A threonine in a loop near the N-terminus is the landmark of this site, where it meets the third hypervariable loop of an antibody light chain (CDR-L3). The target is the archaeal UPF0235 protein IH630_05350, and the binder is an antibody Fv. Every structure and binding effect here is computed rather than measured.

The target sequence is: MPRARDGYTQPTTGGCLIWIDASPGASKTETTGVNQWRKALQIKIAAQPKEGEANEELVRFISEALSIPRKGIEIVSGHRSSSKVIMVPMTEERVLRIFGE

The starting design is: VH: EVQLQESGPSLVKPSQTLSLTCSVTGDSDTSIFWSWIRKFPGNKLEYMGYIYYDGEKYYHPSLKSRISITRDTSKNQYYLQLNSVTTEDTATYYCASGTASVWGAGTTVTVSS VL: DIVLTQSPATLSVTPGDSVSLSCRASQSVSIVVHWYQQKSHESPRLLIKYNFFRQSGIPSRFSGSGSGTDFTLSINSVETEDFGMYFCQQQLQFPETFGGGTKLEIK

Here is the predicted structure of the unmutated complex.
């Protein structure tokens, strides 16, 4: 069930949780904004809608955007869903600076 | 499969240093930090501290003057040193990966004169 | 330090019963609570992280609910392999802390 949070992030001592709405099948991987109603970061994925391919491209994109190693990115939920939760080893403040509020 | 195994002495005298090793086998590249956790007699758990993949360390404030967590990434090993132990440090010591999704088998350490 | 208080300390049930284990935090920890099971002579096992995300291999009869200061681990229709200790842990604020545990035992 949904949790009360203000936006698409939740800080932890180990880093930050990020809620993502992923849209596979795009020509370029890029963020397209924040869905305020779903409280999720919207990302188009330049990969086929096969779960493994889309997940690998998402991790590559986040790793590059946040300048963190791919191994530090964990898909916590939604391996087979467009609605995903990931964990990154970065502060909420820096995540929000890079992807916006 | 990631597997963790603690090793070290089972008996340590008061005022000595407790030294433990955590050996990690399997696909260990998915974890971003490794932790030391202990369980006291009476089932009380204490998160002692952890070390990040980049070497940054975090220690429980009550232990900060006595604890050291280090690593040897070439051996895939993580180390705990706890100085100046007392009988109150008697516990089962665990290493764990990530958000403690994988725990070692645990090693029981008794501090006794 | 954020104190986590688990209740009851001991819960005696018959297999097939449904139970709820409480974890209350001394201040808000949002959703950043993890639940562990520890059976006799075993290491702790992570059941649920961030209160809602059941780990791979954990039966669907386990679920977490709550946020802020009040959290509940629910076990729908307890099975014989479920008896043991249950711990909650917060990871919102350093130092991370554990609750005192709830022992789930056969009546």
């Amino acid at each position: 069930m949904p949790r009360a949070r203000d936006g698409y992030t939740q800080p932890t001592t180990g880093g930050c949780l990020i809620w993502i709405d992923a849209s596979p099948g795009a020509s370029k991987t890029e963020t397209t904004g924040v869905n305020q109603w779903r409280k999720a970061l919207q990302i188009k994925i330049a990969a086929q809608p096969k779960e493994g391919e889309a997940n690998e491209e998402l991790v590559r994109f986040i790793s590059e955007a946040l300048s963190i190693p791919r191994k530090g990115i964990e898909i916590v939920s939604g391996h087979r869903s467009s609605s995903k939760v990931i964990m990154v080893p970065m502060t909420e403040e820096r995540v929000l600076r890079i992807f916006g509020e | 499969e990631v597997q963790l195994q603690e090793s070290g002495p089972s008996l340590v005298k008061p005022s000595q240093t407790l030294s433990l090793t955590c050996s990690v086998t399997g696909d260990s590249d998915t974890s971003i930090f490794w932790s030391w956790i202990r369980k006291f007699p009476g089932n009380k758990l204490e998160y002692m501290g952890y070390i990040y993949y980049d070497g940054e360390k975090y220690y429980h404030p009550s232990l900060k003057s006595r604890i050291s967590i280090t690593r040897d990434t070439s051996k895939n090993q993580y180390y705990l040193q706890l100085n100046s132990v007392t009988t109150e440090d008697t516990a089962t010591y665990y290493c764990a990966s990530g958000t403690a999704s994988v725990w070692g088998a645990g090693t029981t350490v008794t501090v006794s004169s | 330090d954020i104190v986590l208080t688990q209740s009851p300390a001991t819960l005696s049930v018959t297999p097939g019963d449904s139970v709820s284990l409480s974890c209350r935090a001394s201040q808000s920890v949002s959703i950043v609570v993890h639940w562990y099971q520890q059976k006799s002579h075993e290491s702790p096992r992570l059941l649920i992280k961030y209160n809602f995300f059941r780990q791979s291999g954990i039966p669907s009869r386990f679920s977490g609910s709550g946020s802020g200061t009040d959290f509940t681990l629910s076990i729908n229709s307890v099975e014989t392999e479920d008896f043991g200790m249950y711990f909650c842990q917060q990871q919102l604020q350093f130092p991370e802390t554990f609750g005192g545990g709830t022992k789930l035992e056969i009546k």

Numbering runs sequentially along each chain. H: and L: mark the binder's heavy and light chains, and residues without a prefix belong to the target. Each mutant is built on, and compared with, the best design so far, called the working design.

We begin with L:Phe94Asp, in CDR-L3, where the phenylalanine grazes Thr13. Given this mutation, the model expects diminished binding. The aspartate packs against Thr13, so lost contact is not the explanation. Bringing a charge into the interface may cost more than the packing repays.

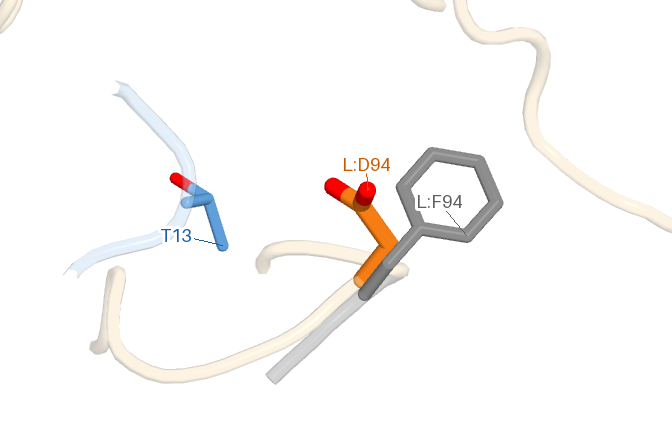
L:Phe94Asp beside Thr13, with the old side chain gray, the new one orange and the target blue. These views use one predicted model apiece and draw its polar contacts as dashes; the description keeps to bonds found in a majority of the models.

Let's talk about H:Tyr50Leu, L:Ile31Glu and L:Gln93Asn. The tyrosine and glutamine brush Thr13, while the isoleucine, in CDR-L1, packs on Trp19. Together, the mutations hurt predicted binding badly. The binder shifts, L:Glu31 only skims Ser77, and H:Tyr52 loses its hydrogen bond to the Gly14 backbone. Replacing the tryptophan's hydrophobic partner with a charge is a plausible cause, though it is not tested alone.

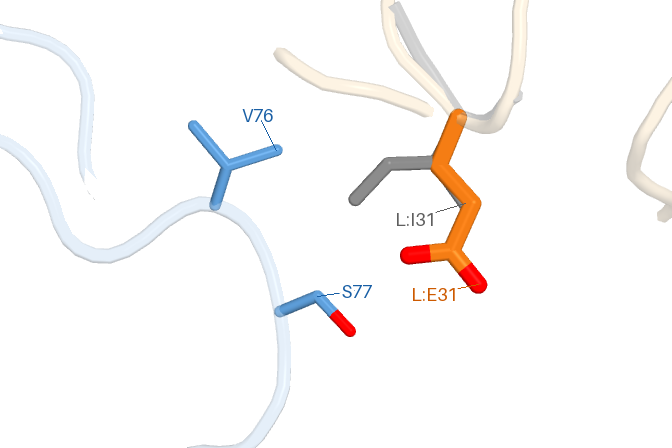
L:Ile31Glu near Val76 and Ser77, with the old binder laid onto the new pose.

The next mutant combines L:Lys49Glu, L:Tyr50Met and L:Phe52Tyr. The framework lysine forms a salt bridge with Glu74. In CDR-L2, the tyrosine rests on Leu17 and Val76, and the phenylalanine grazes Met1 and Arg3. Once these mutations are introduced, the predicted interaction weakens sharply. No reliable binding arrangement emerges. Repulsion from Glu74 and the loss of a ring over hydrophobic strand residues could both contribute.

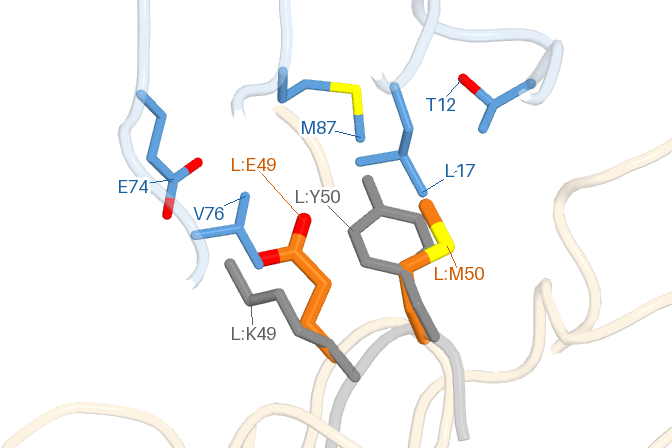
L:Tyr50Met and L:Lys49Glu with Thr12, Leu17, Glu74, Val76 and Met87.

L:Leu92Tyr replaces a CDR-L3 leucine that lies lightly along Gln10 through Thr13. Predicted binding by this mutant surpasses that of the working design, and the mutation is kept. The tyrosine makes only glancing contact with Gln10, Pro11 and Thr13, so the contacts do not explain the gain.

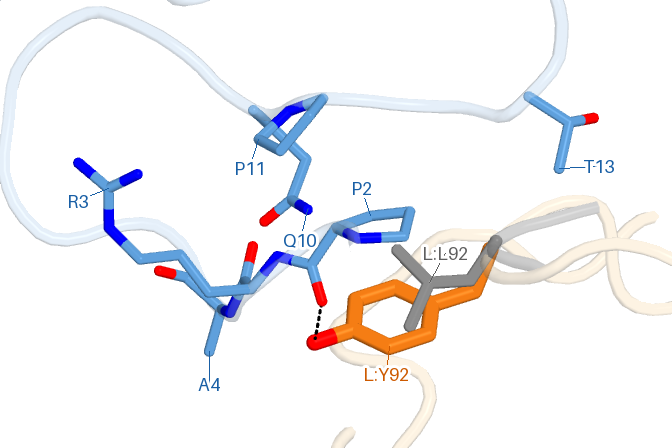
L:Leu92Tyr near Gln10, Pro11, Thr13 and the target's N-terminal residues.

L:Phe53Asn removes a CDR-L2 ring that sits on Val76, Ser77 and Val85. Given this mutation, the model expects much weaker binding. The asparagine merely brushes Ile75, Val76 and His79. The binder moves, gaining some contacts but losing those with Pro69 and Trp19, along with the hydrogen bond from L:Ser30 to Gln10. A small polar side chain probably cannot cover the two valines well enough to anchor it.

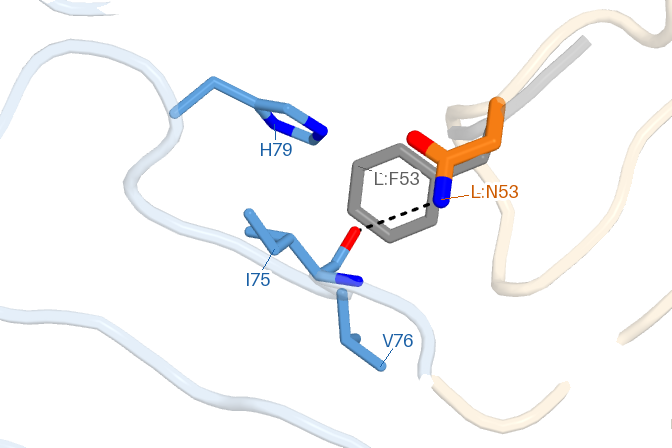
L:Phe53Asn near Ile75, Val76 and His79, with the old binder laid onto the new pose.

Consider L:Gln93Lys, where the CDR-L3 glutamine just reaches Thr13. It makes little difference to predicted binding and is not kept. The lysine touches Thr13 just as lightly, which suggests that neither side chain contributes much.

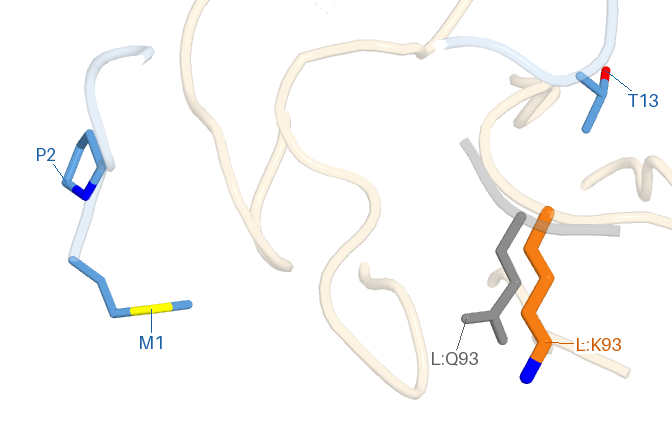
L:Gln93Lys with Met1, Pro2 and Thr13.

L:Lys49Pro replaces the framework lysine that pairs with Glu74 and now also packs on Val76. Once it is introduced, the predicted interaction strengthens, and proline joins the working design. It has no lasting target contact, so the contacts cannot account for the improvement. The salt bridge appears dispensable, perhaps because pairing two charges barely repays stripping water from them.

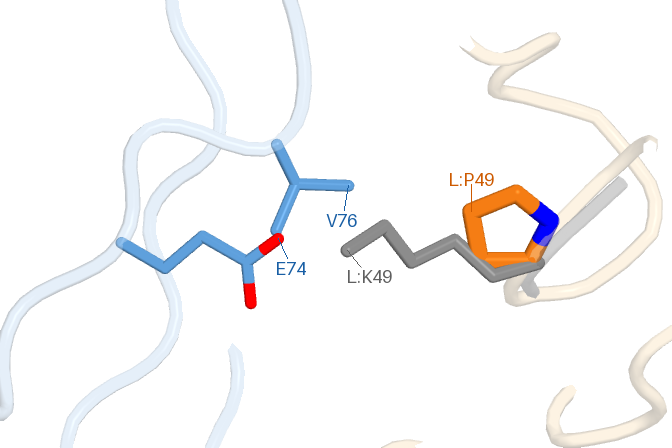
L:Lys49Pro with Glu74 and Val76.

H:Ser31Gly alters a CDR-H1 serine that has no stable contact with the target. Predicted binding resembles that of the working design, which stays as it is. The glycine also stays clear of the target, consistent with a position outside the interface.

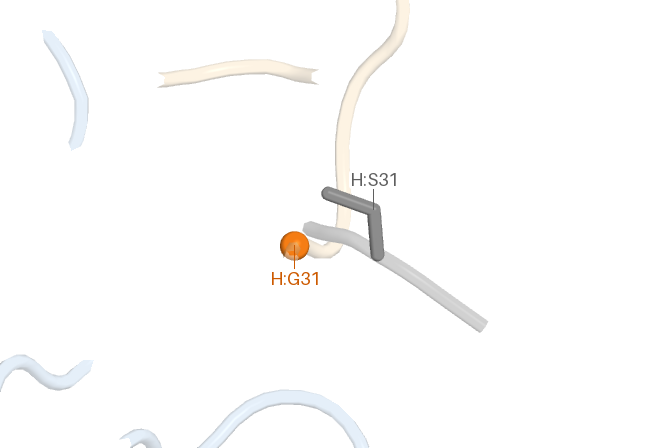
H:Ser31Gly, with no target residue close enough to draw.

Now take H:Tyr50Phe, H:Tyr53Gly and L:Phe53Leu together. In CDR-H2, H:Tyr50 grazes Thr13 and H:Tyr53 packs on Pro69 and Pro89. L:Phe53 covers Pro2, Val76, Ser77 and Val85. Given these mutations, the model expects greatly diminished binding. It cannot place the binder with confidence. Removing packing rings from two separate patches is the likely reason, although the individual effects cannot be separated.

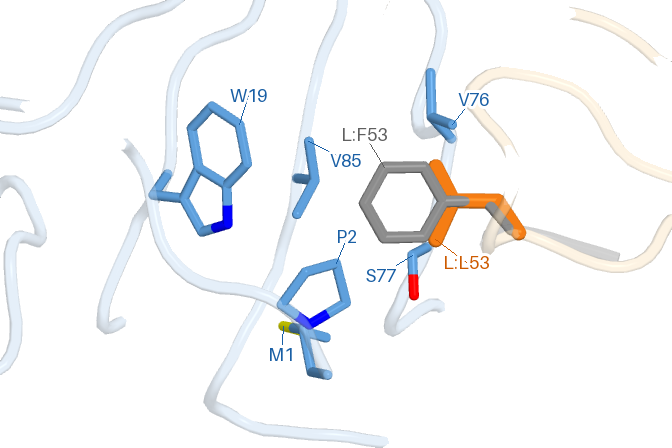
L:Phe53Leu near Pro2, Trp19, Val76, Ser77 and Val85, with the mutant laid onto the earlier pose.

Let's return to L:Phe94Asp, now alongside L:Pro49 and L:Tyr92, with the phenylalanine still grazing Thr13. It hurts predicted binding severely. The aspartate again packs on Thr13, which reinforces the suspicion that a charge is poorly accommodated here. The contacts do not show why the penalty is larger this time.

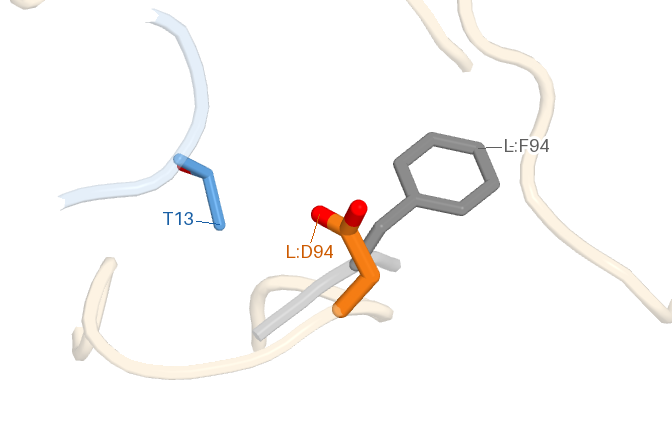
L:Phe94Asp beside Thr13.

Another mutant combines H:Ser31Gly, H:Phe33Trp and L:Glu96Gln. The serine has no steady partner, the CDR-H1 phenylalanine packs on Gly14, and the CDR-L3 glutamate packs against Thr13 and hydrogen-bonds to it. Once these are introduced, the predicted interaction strengthens, and all three are carried forward.

The tryptophan reaches Met87 as well as Gly14, the glutamine keeps the packing without the hydrogen bond, and the glycine brushes Lys71. Elsewhere, H:Ile32 gains packing on Lys71 and H:Tyr50 on Thr13, while L:Gln93 adds a backbone hydrogen bond to Thr13. Since the glycine alone changed little, the larger ring or the removed charge probably matters more, but neither is isolated.

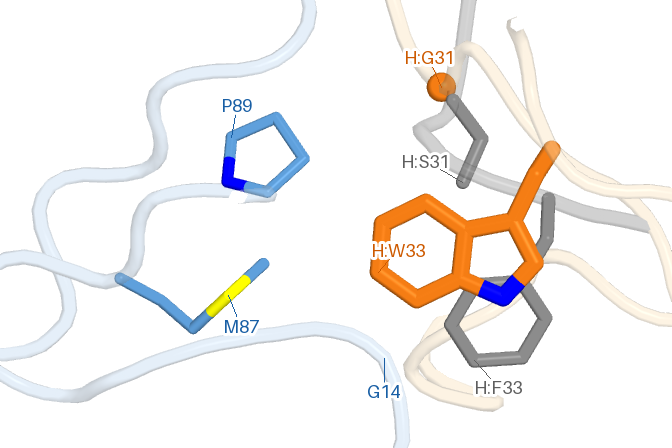
H:Phe33Trp and H:Ser31Gly with Gly14, Met87 and Pro89.

H:Asp29Thr, L:Tyr50His and L:Phe52Leu come next. The CDR-H1 aspartate skims Lys71, the tyrosine lies on Leu17 and Val76, and the phenylalanine now packs on Pro2. Predicted binding trails far behind that of the working design. The threonine only brushes Lys71 through Ile73, the histidine keeps Leu17 but loses Val76, and the leucine lets go of Pro2. Thinner hydrophobic coverage by CDR-L2 may be responsible.

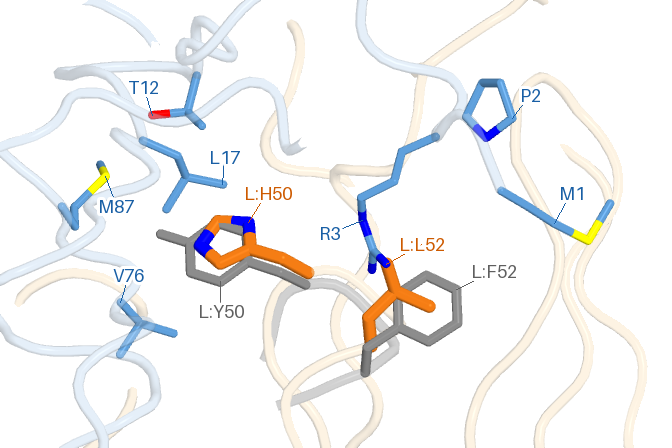
L:Tyr50His and L:Phe52Leu near Pro2, Leu17, Val76 and Met87.

We move to H:Tyr52Glu, L:Phe52Tyr and L:Tyr92Val. The CDR-H2 tyrosine packs on Gly14 and Pro89 and hydrogen-bonds to both backbones. L:Phe52 rests on Pro2, and L:Tyr92 grazes Gln10 through Thr13. Given these mutations, the model expects weaker binding. L:Tyr52 retains Pro2 and the valine remains a light contact, but the glutamate only skims Gly14, and H:Tyr53 loses Pro89. A carboxylate cannot donate hydrogen bonds as a tyrosine hydroxyl does, making it a likely culprit, though giving up L:Tyr92 may also count.

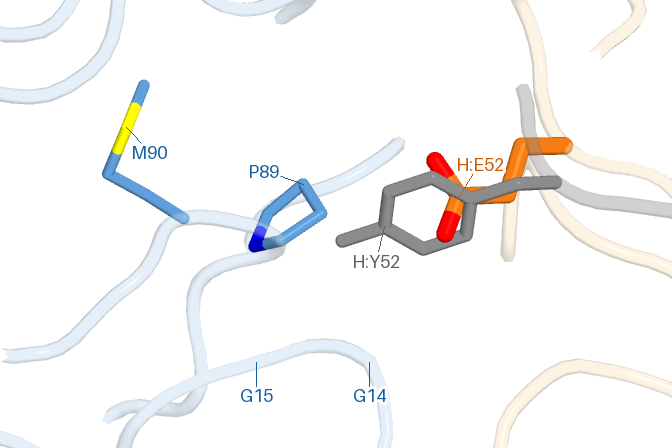
H:Tyr52Glu with Gly14, Gly15, Pro89 and Met90.

Let's talk about L:Phe53Tyr, which adds a hydroxyl to the ring on Val76, Ser77 and Val85. It leaves predicted binding about the same and is not kept. The packing survives, the tyrosine hydrogen-bonds to Trp19, and H:Tyr53 gains a bond to the Pro89 backbone. The ring seems to do the work, while the new bonds may simply replace bonds to water.

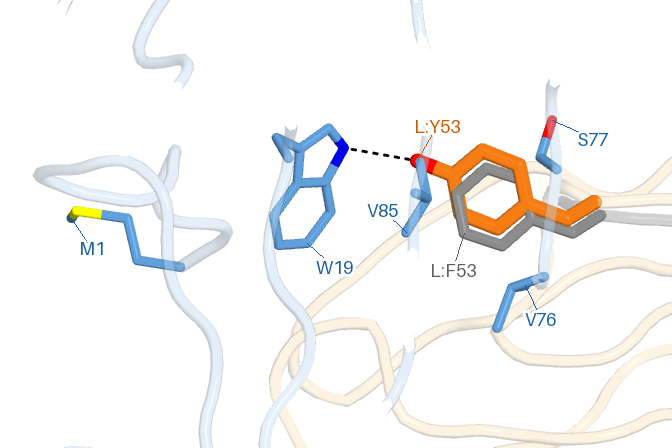
L:Phe53Tyr with Met1, Trp19, Val76, Ser77 and Val85.

H:Tyr53Ser shortens the CDR-H2 residue that packs on Pro69 and Pro89. Once it is introduced, the predicted interaction weakens. The serine holds no steady contact, H:Trp33 loses Met87, and H:Tyr52 no longer packs on Gly14. Aromatic rings stack well against prolines, and this one probably steadies its neighbors too.

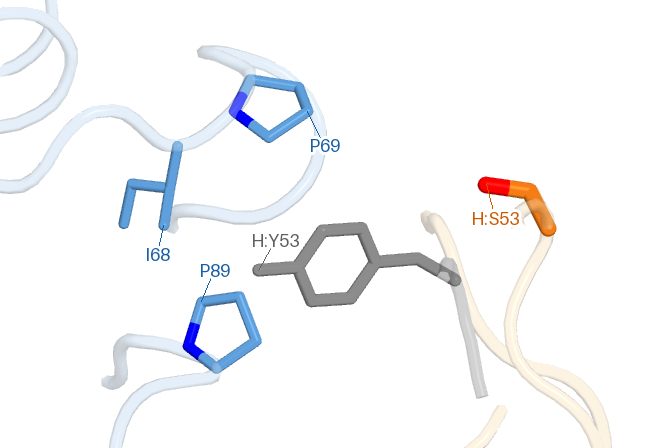
H:Tyr53Ser with Ile68, Pro69 and Pro89.

H:Tyr53Lys changes the same proline-facing tyrosine, together with L:Gln93Asn and L:Phe94Trp. Both light-chain residues hydrogen-bond to Thr13 through their backbones, and the phenylalanine also packs on it. Predicted binding falls short of the working design's. The lysine reaches Pro69 but not Pro89, and H:Tyr52 again loses its packing on Gly14. The tryptophan still packs on Thr13, but both backbone bonds disappear, so either chain could be responsible.

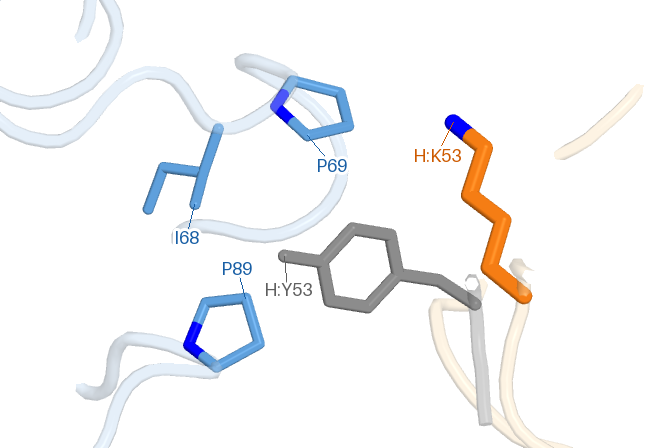
H:Tyr53Lys with Ile68, Pro69 and Pro89.

The best design overall carries H:Ser31Gly, H:Phe33Trp, L:Lys49Pro, L:Leu92Tyr and L:Glu96Gln. It is predicted to bind far better than the starting design, with a confidently modelled interface.

Its sequence is: VH: EVQLQESGPSLVKPSQTLSLTCSVTGDSDTGIWWSWIRKFPGNKLEYMGYIYYDGEKYYHPSLKSRISITRDTSKNQYYLQLNSVTTEDTATYYCASGTASVWGAGTTVTVSS VL: DIVLTQSPATLSVTPGDSVSLSCRASQSVSIVVHWYQQKSHESPRLLIPYNFFRQSGIPSRFSGSGSGTDFTLSINSVETEDFGMYFCQQQYQFPQTFGGGTKLEIK

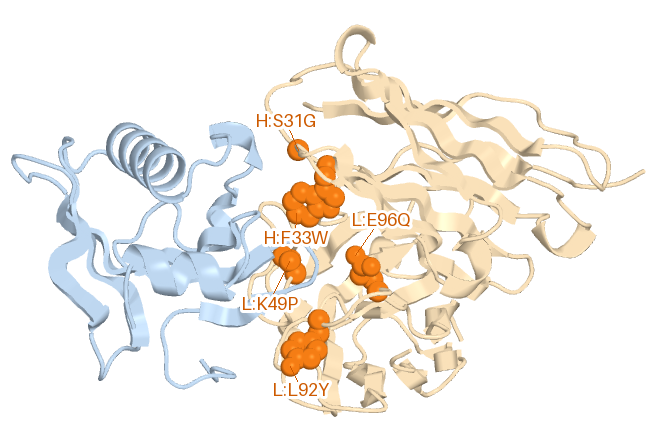
The final complex, with the target pale blue, the binder pale orange and the side chains that differ from the start as orange spheres.

The predictions favor a binder that surrounds Thr13 with uncharged side chains and backbone hydrogen bonds, here from L:Gln91, L:Gln93, L:Phe94 and L:Gln96, with tyrosine preferred to leucine at L:92. Over the strands, they favor aromatic rings: L:Tyr50 on Leu17 and Val76, and phenylalanine or tyrosine at L:53 on Val76, Ser77 and Val85, with hydrophobic L:Ile31 against Trp19. On the heavy-chain side, they favor H:Tyr53 against Pro69 and Pro89, H:Tyr52 bonding to the Gly14 and Pro89 backbones, and H:Trp33 reaching Met87. Support for L:31, L:50, L:96, H:33 and H:52 comes only from combined mutations.

Glu74 appears to need no charged partner, and proline is favored over lysine at L:49. The predictions argue against aspartate at L:94, against small polar residues at either position 53 and, less certainly, against glutamate at L:31, L:49 or H:52.